# Minibinder against arsenate-mycothiol transferase ArsC1

Target, ArsC1 from Mycobacteriales: MSTPSVLFVCVKNGGKSQMAAGLMRAAAGDTVTVHSAGIKPGTAVNALSAESLLEVGVDITSETPKPVDPQLVRDVDVVVTLGREAHVDEVPGTTFENWDTDEPSERGIDGIERMRLVRDDIAARVADLAIRLTRQHQEIR

Starting binder: DVKEKLKELKEKIDFFKKISGNTIFERFMKRMIKEVEEYKKNPEDVLLYIKILENILKNSFKIFLKKKKKQ

The predicted pose of the binder on its target:
């Protein structure tokens, strides 16, 4: 019996996809295998993203941005793209979701306040996904 | 049941806030509890959501205890 798996993808793999991965690890622990990647990976985790997660007990400070691995896309159960700019070509056998996450800068909210709102939006989506993955795993048994 | 589990979670959050002083985490968890209360699915899914929030709280507790050890 296999553990369900997810790959979170954004553009740089320094912000949203790292935040989603960190929150999923905190939410689901060992019950979900979690990966993250970027279409055009940056050099480091976004400092505000890391700060916002530390505030809620999630530590992504040791993570490193990395490119999308096509083999991993084929191997995970679900690929989640965060934002409208991250695109991954769909493959048979893998479920694809897009999360059009909140962007508070569009209404003049910046800095750590912006990142907290983005974190909270992602946290709710992660919790829902974790529930769906857990229910699918239980039903297969 | 859901109401009882949610009450227990709220009490644990209040306790953690008292010992840690972390009001940002408290506000985060209160936001997440609002999501649970609006999560219009069967009771089994709502209980899973509550368990997820308990895991997040445990993780924050672990980090808090780690920080106290290093001081």
């Amino acid at each position: 019996m296999s553990t369900p798996s997810v790959l979170f993808v954004c553009v740089k793999n320094g912000g949203k996809s790292q935040m989603a991965a960190g929150l999923m690890r905190a939410a689901a622990g060992d019950t979900v295998t979690v990966h993250s990647a970027g279409i055009k990976p940056g050099t480091a985790v976004n400092a505000l993203s890391a700060e916002s997660l530390l505030e809620v007990g999630v530590d992504i400070t040791s993570e490193t941005p990395k490119p999308v691995d096509p083999q991993l896309v084929r191997d995970v159960d679900v690929v989640v793209t965060l934002g409208r700019e991250a695109h991954v070509d769909e493959v048979p056998g893998t479920t694809f979701e897009n999360w059009d996450t909140d962007e508070p800068s569009e209404r003049g909210i910046d800095g750590i306040e912006r990142m907290r709102l983005v974190r909270d939006d992602i946290a709710a989506r992660v919790a829902d996904l974790a529930i769906r993955l857990t229910r699918q795993h239980q039903e297969i048994r | 049941d859901v109401k009882e589990k949610l009450k227990e979670l709220k009490e644990k959050i209040d306790f953690f806030k008292k010992i840690s002083g972390n009001t940002i985490f408290e506000r985060f968890m209160k936001r997440m509890i609002k999501e649970v209360e609006e999560y219009k699915k069967n009771p089994e899914d709502v209980l899973l959501y509550i368990k997820i929030l308990e895991n997040i709280l445990k993780n924050s507790f672990k980090i808090f205890l780690k920080k106290k050890k290093k001081q």

All structures and outcomes here are computed, so every statement about binding is a prediction from a modelled interface, not a measurement.

## Around the target's Ile131

If you make R31H, L48D and I52L in this binder, predicted binding falls sharply. Binder Arg31 forms a salt bridge with target Asp120, which His31 loses. Binder Leu48 rests against target Ile131, Thr134 and Arg135, whereas Asp48 only grazes Ile131. The binder's Leu52, Tyr39 and Asp45 all lose contact with Ile131, which probably leaves this greasy side chain poorly covered.

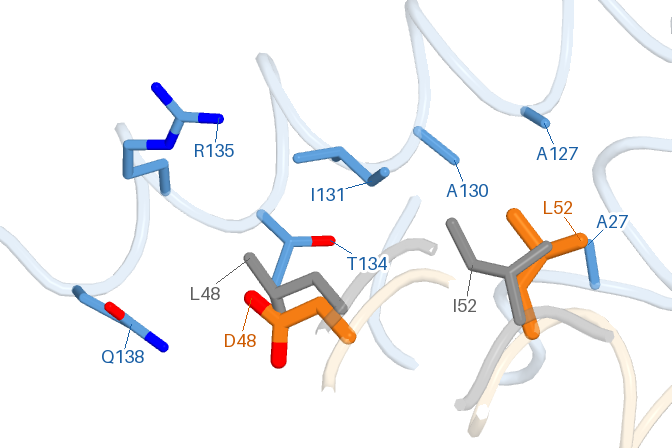
I52L and L48D near target Ala127, Ile131 and Arg135, with old side chains gray, new ones orange and target residues blue. Dashes in these pictures mark polar contacts in a single prediction; the discussion ignores those that don't recur across predictions.

The design with I24M, R31H and Y49L is a large predicted regression from the incumbent, still the starting binder. Binder Met24 adds target Arg116 to the existing Glu55 contact, and Leu49 keeps Tyr49's partners, target Ala127 and Ile131. Binder His31 touches target Asp120 but, being shorter and mostly uncharged, forms no salt bridge, a plausible source of the loss.

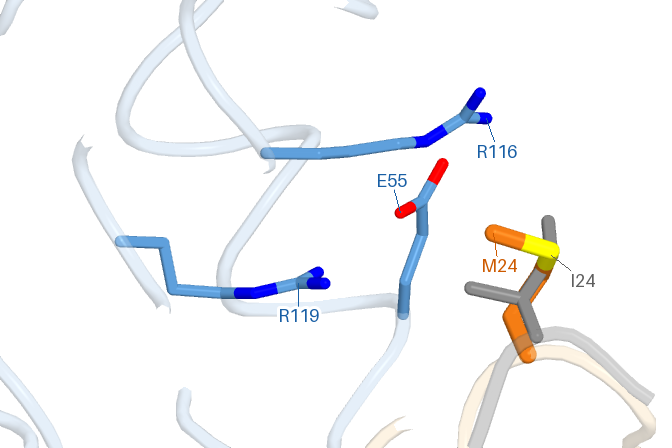
I24M beside target Glu55, Arg116 and Arg119.

What E44L with L48V does to modelled binding is reduce it greatly. Binder position 44 gives up only a faint contact with target Arg135, but the shorter Val48 also falls short of that residue. Binder Ile52 loses target Ile131 and Asn55 stops packing against target Ala27, suggesting that helix 3 sits less snugly.

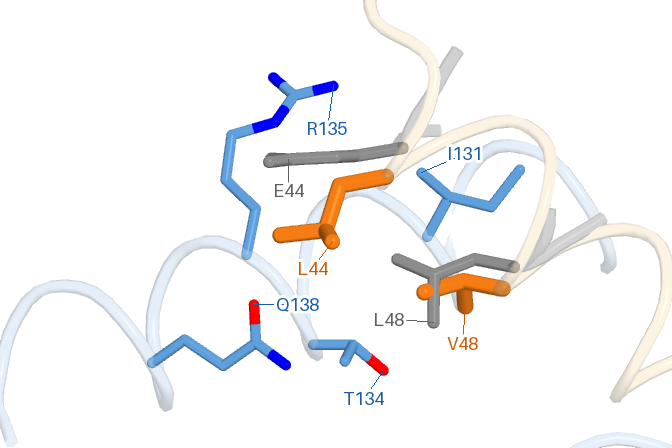
L48V and E44L near target Ile131, Thr134 and Arg135.

L48W, Y49L and I52R together are predicted to be strongly affinity-reducing. The complex cannot be modelled reliably, so the new contacts are unknown. All three original binder residues lie against target Ile131, and a bulky indole and a long, charged arginine may be hard to accommodate there.

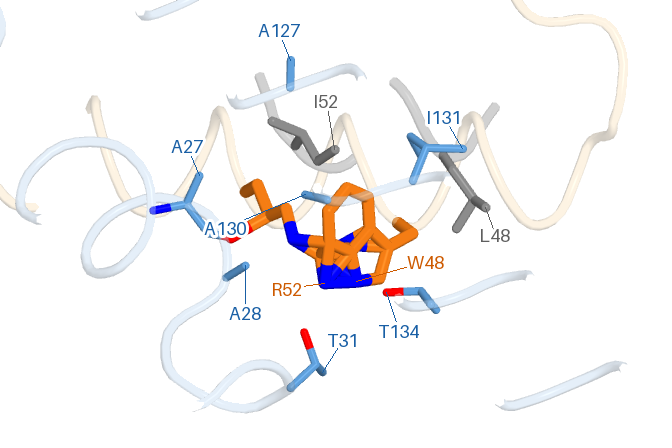
I52R and L48W with target Ala27, Ala127, Ile131 and Thr134.

## Helix 2 and the target's Asp120

For R31K, K40Y and S60A, the predicted verdict is a gain, and this design becomes the incumbent. Binder Lys31 preserves the salt bridge to target Asp120. In the loop after helix 2, binder Lys40 has no stable partner, but Tyr40 hydrogen-bonds to target Asp128 and leans on Ile131, taking over both roles from Tyr39. Binder Ala60 gives up serine's hydrogen bond to the target's Val56 backbone. Elsewhere, binder Asn59 and Ile63 pick up target Ala26 and Val58 respectively, while Glu35 loses its packing on target Ala124. No single mutation can be credited.

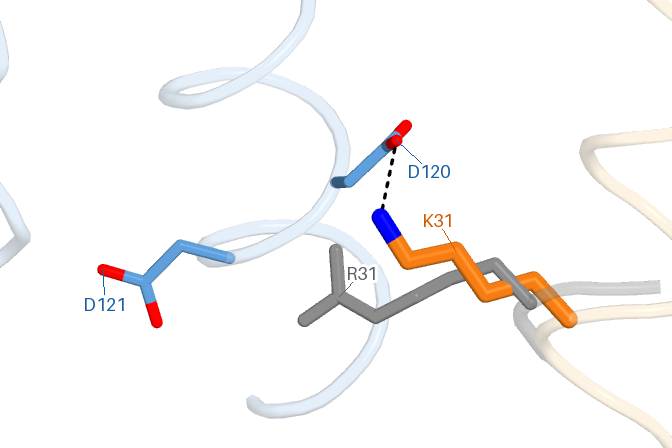
R31K beside target Asp120 and Asp121.

Make F28L and L48I, and expected binding goes down. Binder Phe28 spans target Val56, Asp120 and Ala123, and the smaller leucine misses Ala123. Binder Ile48 touches target Ile131, Thr134 and Arg135, but nearby Ile52 loses target Ala127 and Ile131. Both mutations keep hydrophobic character, so the likely problem is shape.

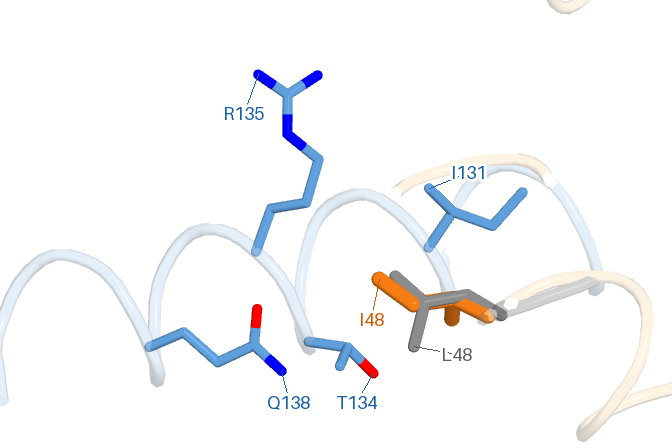
L48I near target Ile131, Thr134 and Arg135.

## Helix 3 and the target's alanine patch

The design with R27E and I52Q shows no real predicted change from the incumbent, which stays. Binder position 27 makes no lasting contact with either charge. Binder Ile52 covers target Ala27, Ala127, Ala130 and Ile131. Gln52 keeps the first two and hydrogen-bonds to the Ala127 backbone, which may offset the lost packing. Binder Asn59 also slips off target Ala26.

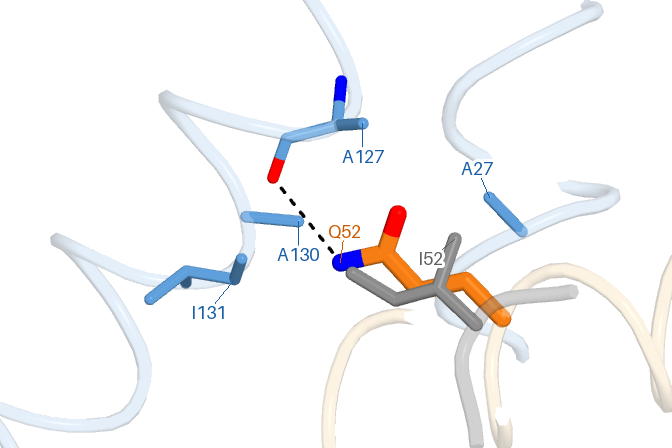
I52Q among target Ala27, Ala127, Ala130 and Ile131.

What K30N with I52Q does to computed binding is essentially nothing, and neither is kept. Binder position 30 stays out of the interface, and Gln52 again trades some packing for the backbone hydrogen bond to target Ala127. The repeat suggests that position 52 tolerates a polar group that finds a partner.

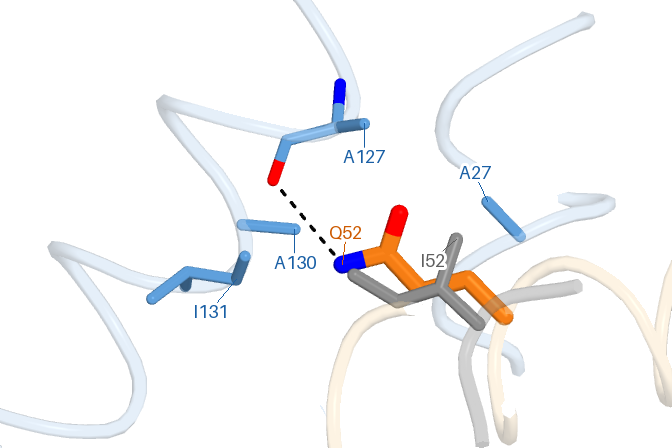
I52Q with target Ala27, Ala127, Ala130 and Ile131.

F25I with I56F is modelled as strongly affinity-reducing. Binder Ile25 still meets target Val56, and Phe56 adds target Leu23 to the Ala26 and Ala27 contacts of Ile56. However, binder Asn22 loses its hydrogen bond to the target's Glu55 backbone, and Ile63 loses target Val58. The reshaped side chains may shift the binder away from this stretch of the target.

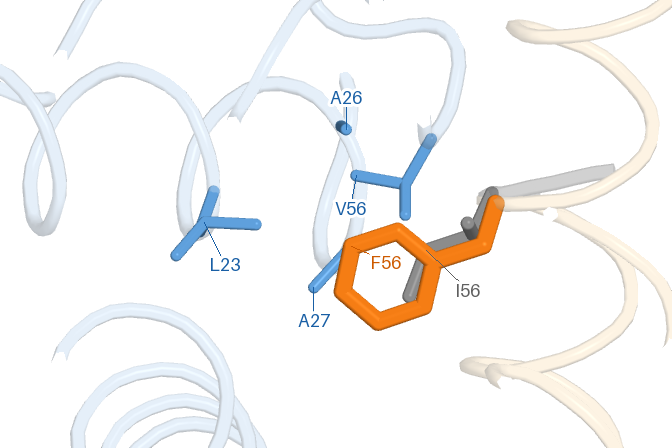
I56F near target Leu23, Ala26, Ala27 and Val56.

On N42L, D45E and N55L, the computed verdict is a large loss. Binder position 42 still only brushes target Arg135, and Glu45 retains Asp45's salt bridge to it. Binder Asn55 packs against target Ala27 and hydrogen-bonds to its backbone. Leucine cannot make that bond and merely skims target Ala26 through Gly29, while binder Asn59 loses Ala26. The exposed backbone here probably suits an amide better.

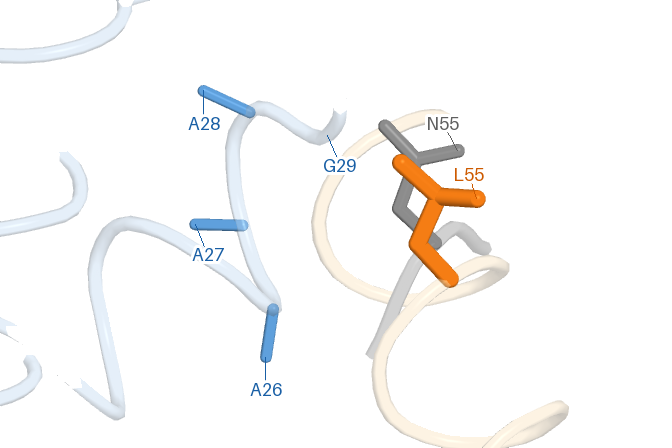
N55L beside target Ala26, Ala27, Ala28 and Gly29.

## Around the target's Glu55, Val56 and Gly57

If you make I63L and F64Y, predicted binding goes up, and this design becomes the incumbent. Binder Ile63 touches target Gly57 and Val58, whereas Leu63 keeps only Gly57. Neither Phe64 nor Tyr64 holds a contact with the target. The contacts do not explain the gain, although leucine does generally favor a helix more than isoleucine.

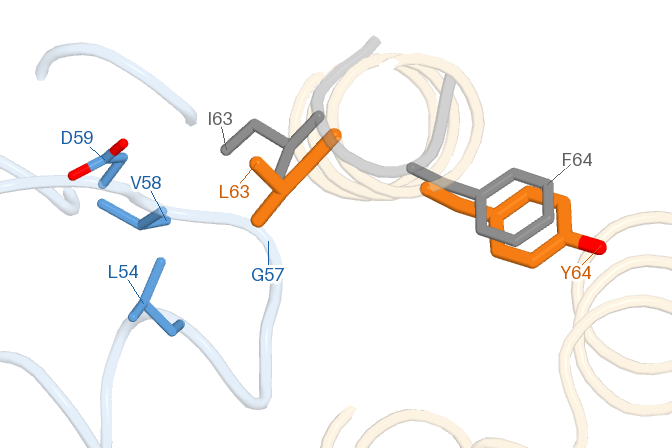
I63L and F64Y near target Leu54, Gly57, Val58 and Asp59.

The design with F25Y, F28M and K31M is a steep predicted regression from the incumbent, with no trustworthy binding mode. The mutations add a hydroxyl to the binder ring on target Val56, remove the ring spanning target Val56 and Ala123, and delete the charge that pairs with target Asp120. Any of these could loosen helix 2.

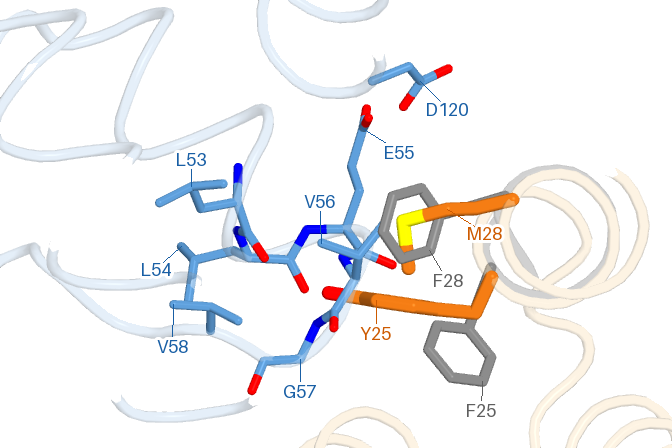
F28M and F25Y, laid onto the earlier design's pose, near target Glu55, Val56, Gly57 and Asp120.

The expected effect of I24E, F28N and L48I is to reduce binding greatly, and again the binder cannot be placed with confidence. Binder Glu24 would put an acid beside target Glu55, where isoleucine packs. Binder Asn28 would offer target Val56 and Ala123 a small polar group in place of a ring. Repulsion and lost packing are plausible causes, but L48I may also contribute.

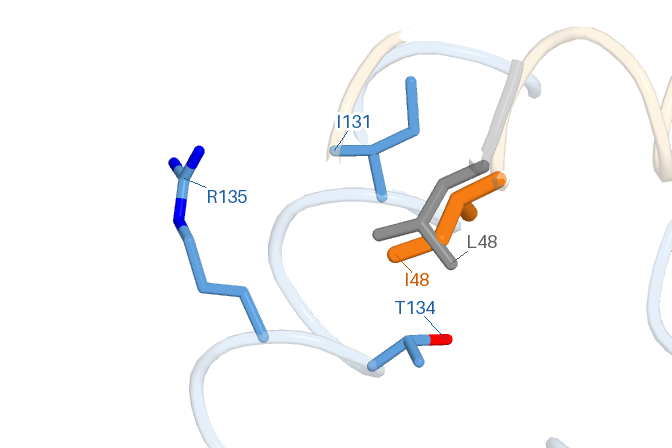
L48I with target Ile131, Thr134 and Arg135.

## Around the target's Arg135

D45W with A60S is predicted to be affinity-reducing. Binder Asp45 touches target Ile131 and forms a salt bridge with Arg135. Trp45 only lies against Arg135, which binder Leu48 no longer reaches. Binder Ser60, like alanine, just grazes target Val56 and Gly57. The missing charge pair is a likely cost, though A60S is not cleared.

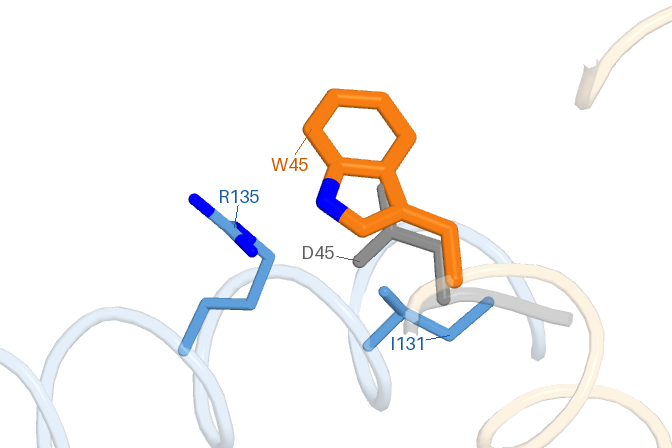
D45W beside target Ile131 and Arg135.

For L6I, I24V and N42D, the modelled verdict is neutral, and the incumbent stays. Binder position 6, on helix 1, is outside the interface, and Val24 keeps isoleucine's contact with target Glu55. Binder Asp42 turns a faint contact with target Arg135 into a salt bridge, and Glu44 now packs there too. Another acid may add little where binder Asp45 already pairs with the arginine.

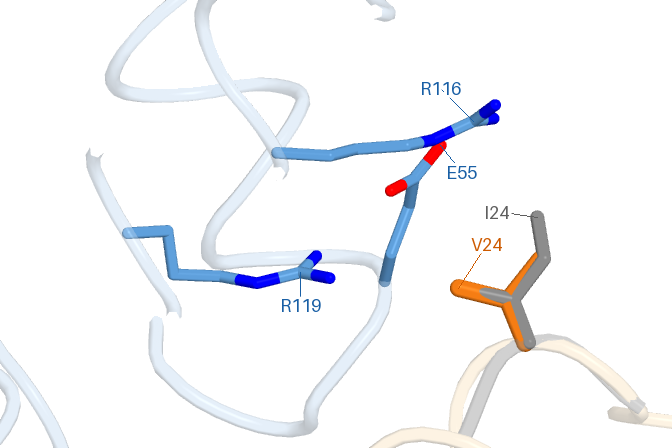
I24V near target Glu55, Arg116 and Arg119.

Introduce E44Q, Y49W and I52F, and computed binding goes down. Binder Gln44 drops a marginal contact with target Arg135, and Trp49 keeps target Ala127 and Ile131. Binder Phe52 gains target Ala28 but loses Ala127. Binder Leu48 also loses target Arg135 and Asn59 loses target Ala26, so the larger rings may be propping helix 3 away from this flat surface.

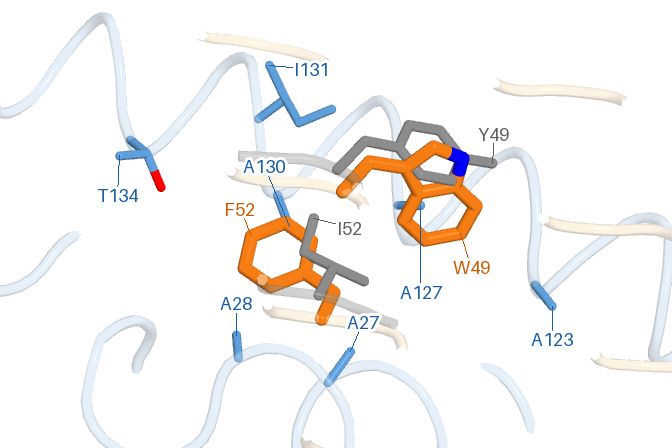
I52F and Y49W with target Ala27, Ala28, Ala127, Ala130 and Ile131.

The design with E35Q and E44Q is predicted to be level with the incumbent and is not kept. Binder position 35 only brushes target Ala124 either way, and Gln44 again lets go of target Arg135. Neither charge seems important, which points to the aromatic mutations as the cause of the previous design's loss.

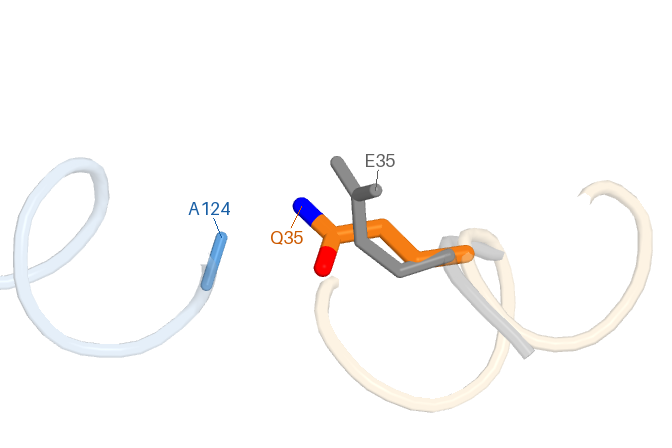
E35Q beside target Ala124.

## The Val56 and Ile131 flanks

What F25W with A60S does to predicted binding is reduce it. Binder Trp25 contacts target Val56 just as phenylalanine does, and Ser60 regains the hydrogen bond to the Val56 backbone. These contacts do not account for the loss, and the two mutations cannot be separated.

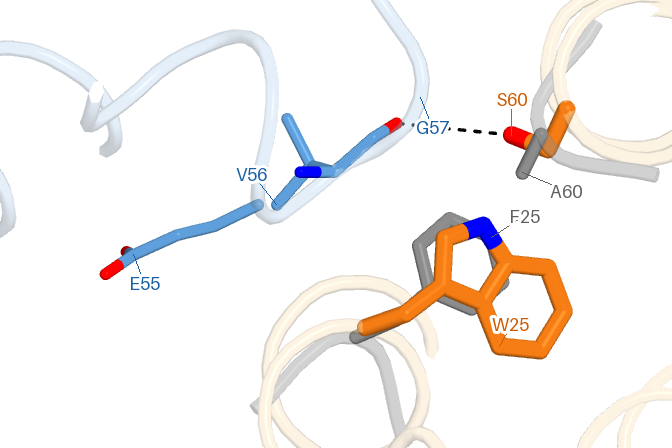
F25W and A60S near target Glu55, Val56 and Gly57.

D45E, L48Y and A60Y together are computed to be strongly affinity-reducing. Binder Glu45 keeps the salt bridge to target Arg135 but leaves Ile131, and Tyr48 loses target Thr134. Binder Tyr60 packs against target Val56 and Gly57 more fully than alanine, yet Asn59 loses target Ala26. Extra bulk at both ends of helix 3 may spoil its seating.

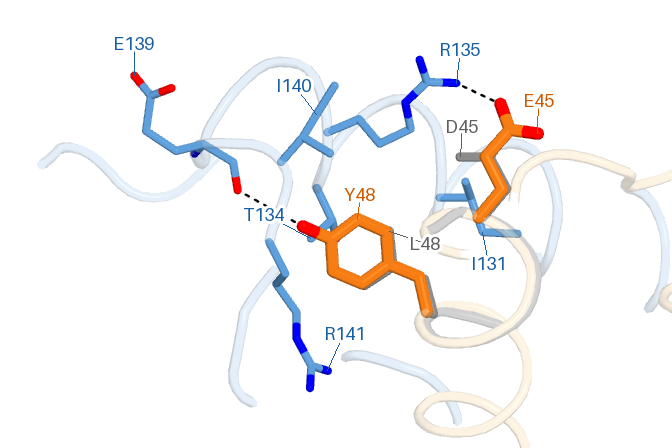
L48Y and D45E near target Ile131, Thr134 and Arg135.

## What the target wants from a binder

The best design carries R31K, K40Y, S60A, I63L and F64Y. It is predicted to bind better than the starting binder, and its interface is modelled with confidence.

Final binder: DVKEKLKELKEKIDFFKKISGNTIFERFMKKMIKEVEEYYKNPEDVLLYIKILENILKNAFKLYLKKKKKQ

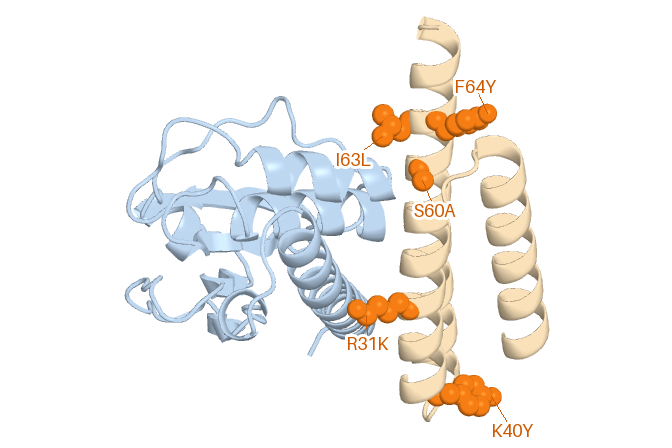
The whole final complex, with the target pale blue, the binder pale orange and side chains that differ from the start as orange spheres.

The predictions favor a close-fitting hydrophobic face. On binder helix 3, Leu48, Tyr49, Ile52 and Ile56 cover target Ile131 and the alanine patch. On helix 2, Phe25 and Phe28 lie against target Val56, with Phe28 and Met32 covering target Ala123. Every design that changes binder position 25, 28, 48, 49 or 56 fares worse, though always alongside other mutations. Position 52 accepts glutamine, and position 24, beside target Glu55, accepts valine.

They also favor two charge pairs: a long basic side chain at binder position 31 for target Asp120, and aspartate at 45 for target Arg135. Binder Asn22, Asn55 and Asn59 supply hydrogen bonds to the target's backbone at Glu55, Ala27 and Ala26 respectively. Alanine at 60, leucine at 63 and tyrosines at 40 and 64 arrive in improved designs, but their individual worth is unknown, and Tyr40's contacts do not persist in the final model.

The predictions argue against shrinking the ring at binder position 28, adding bulk to the contact face of helix 3, placing charges at 48 or 52, and giving up either salt bridge. Extra contacts at the rim, such as another acid near target Arg135, bring no clear predicted benefit.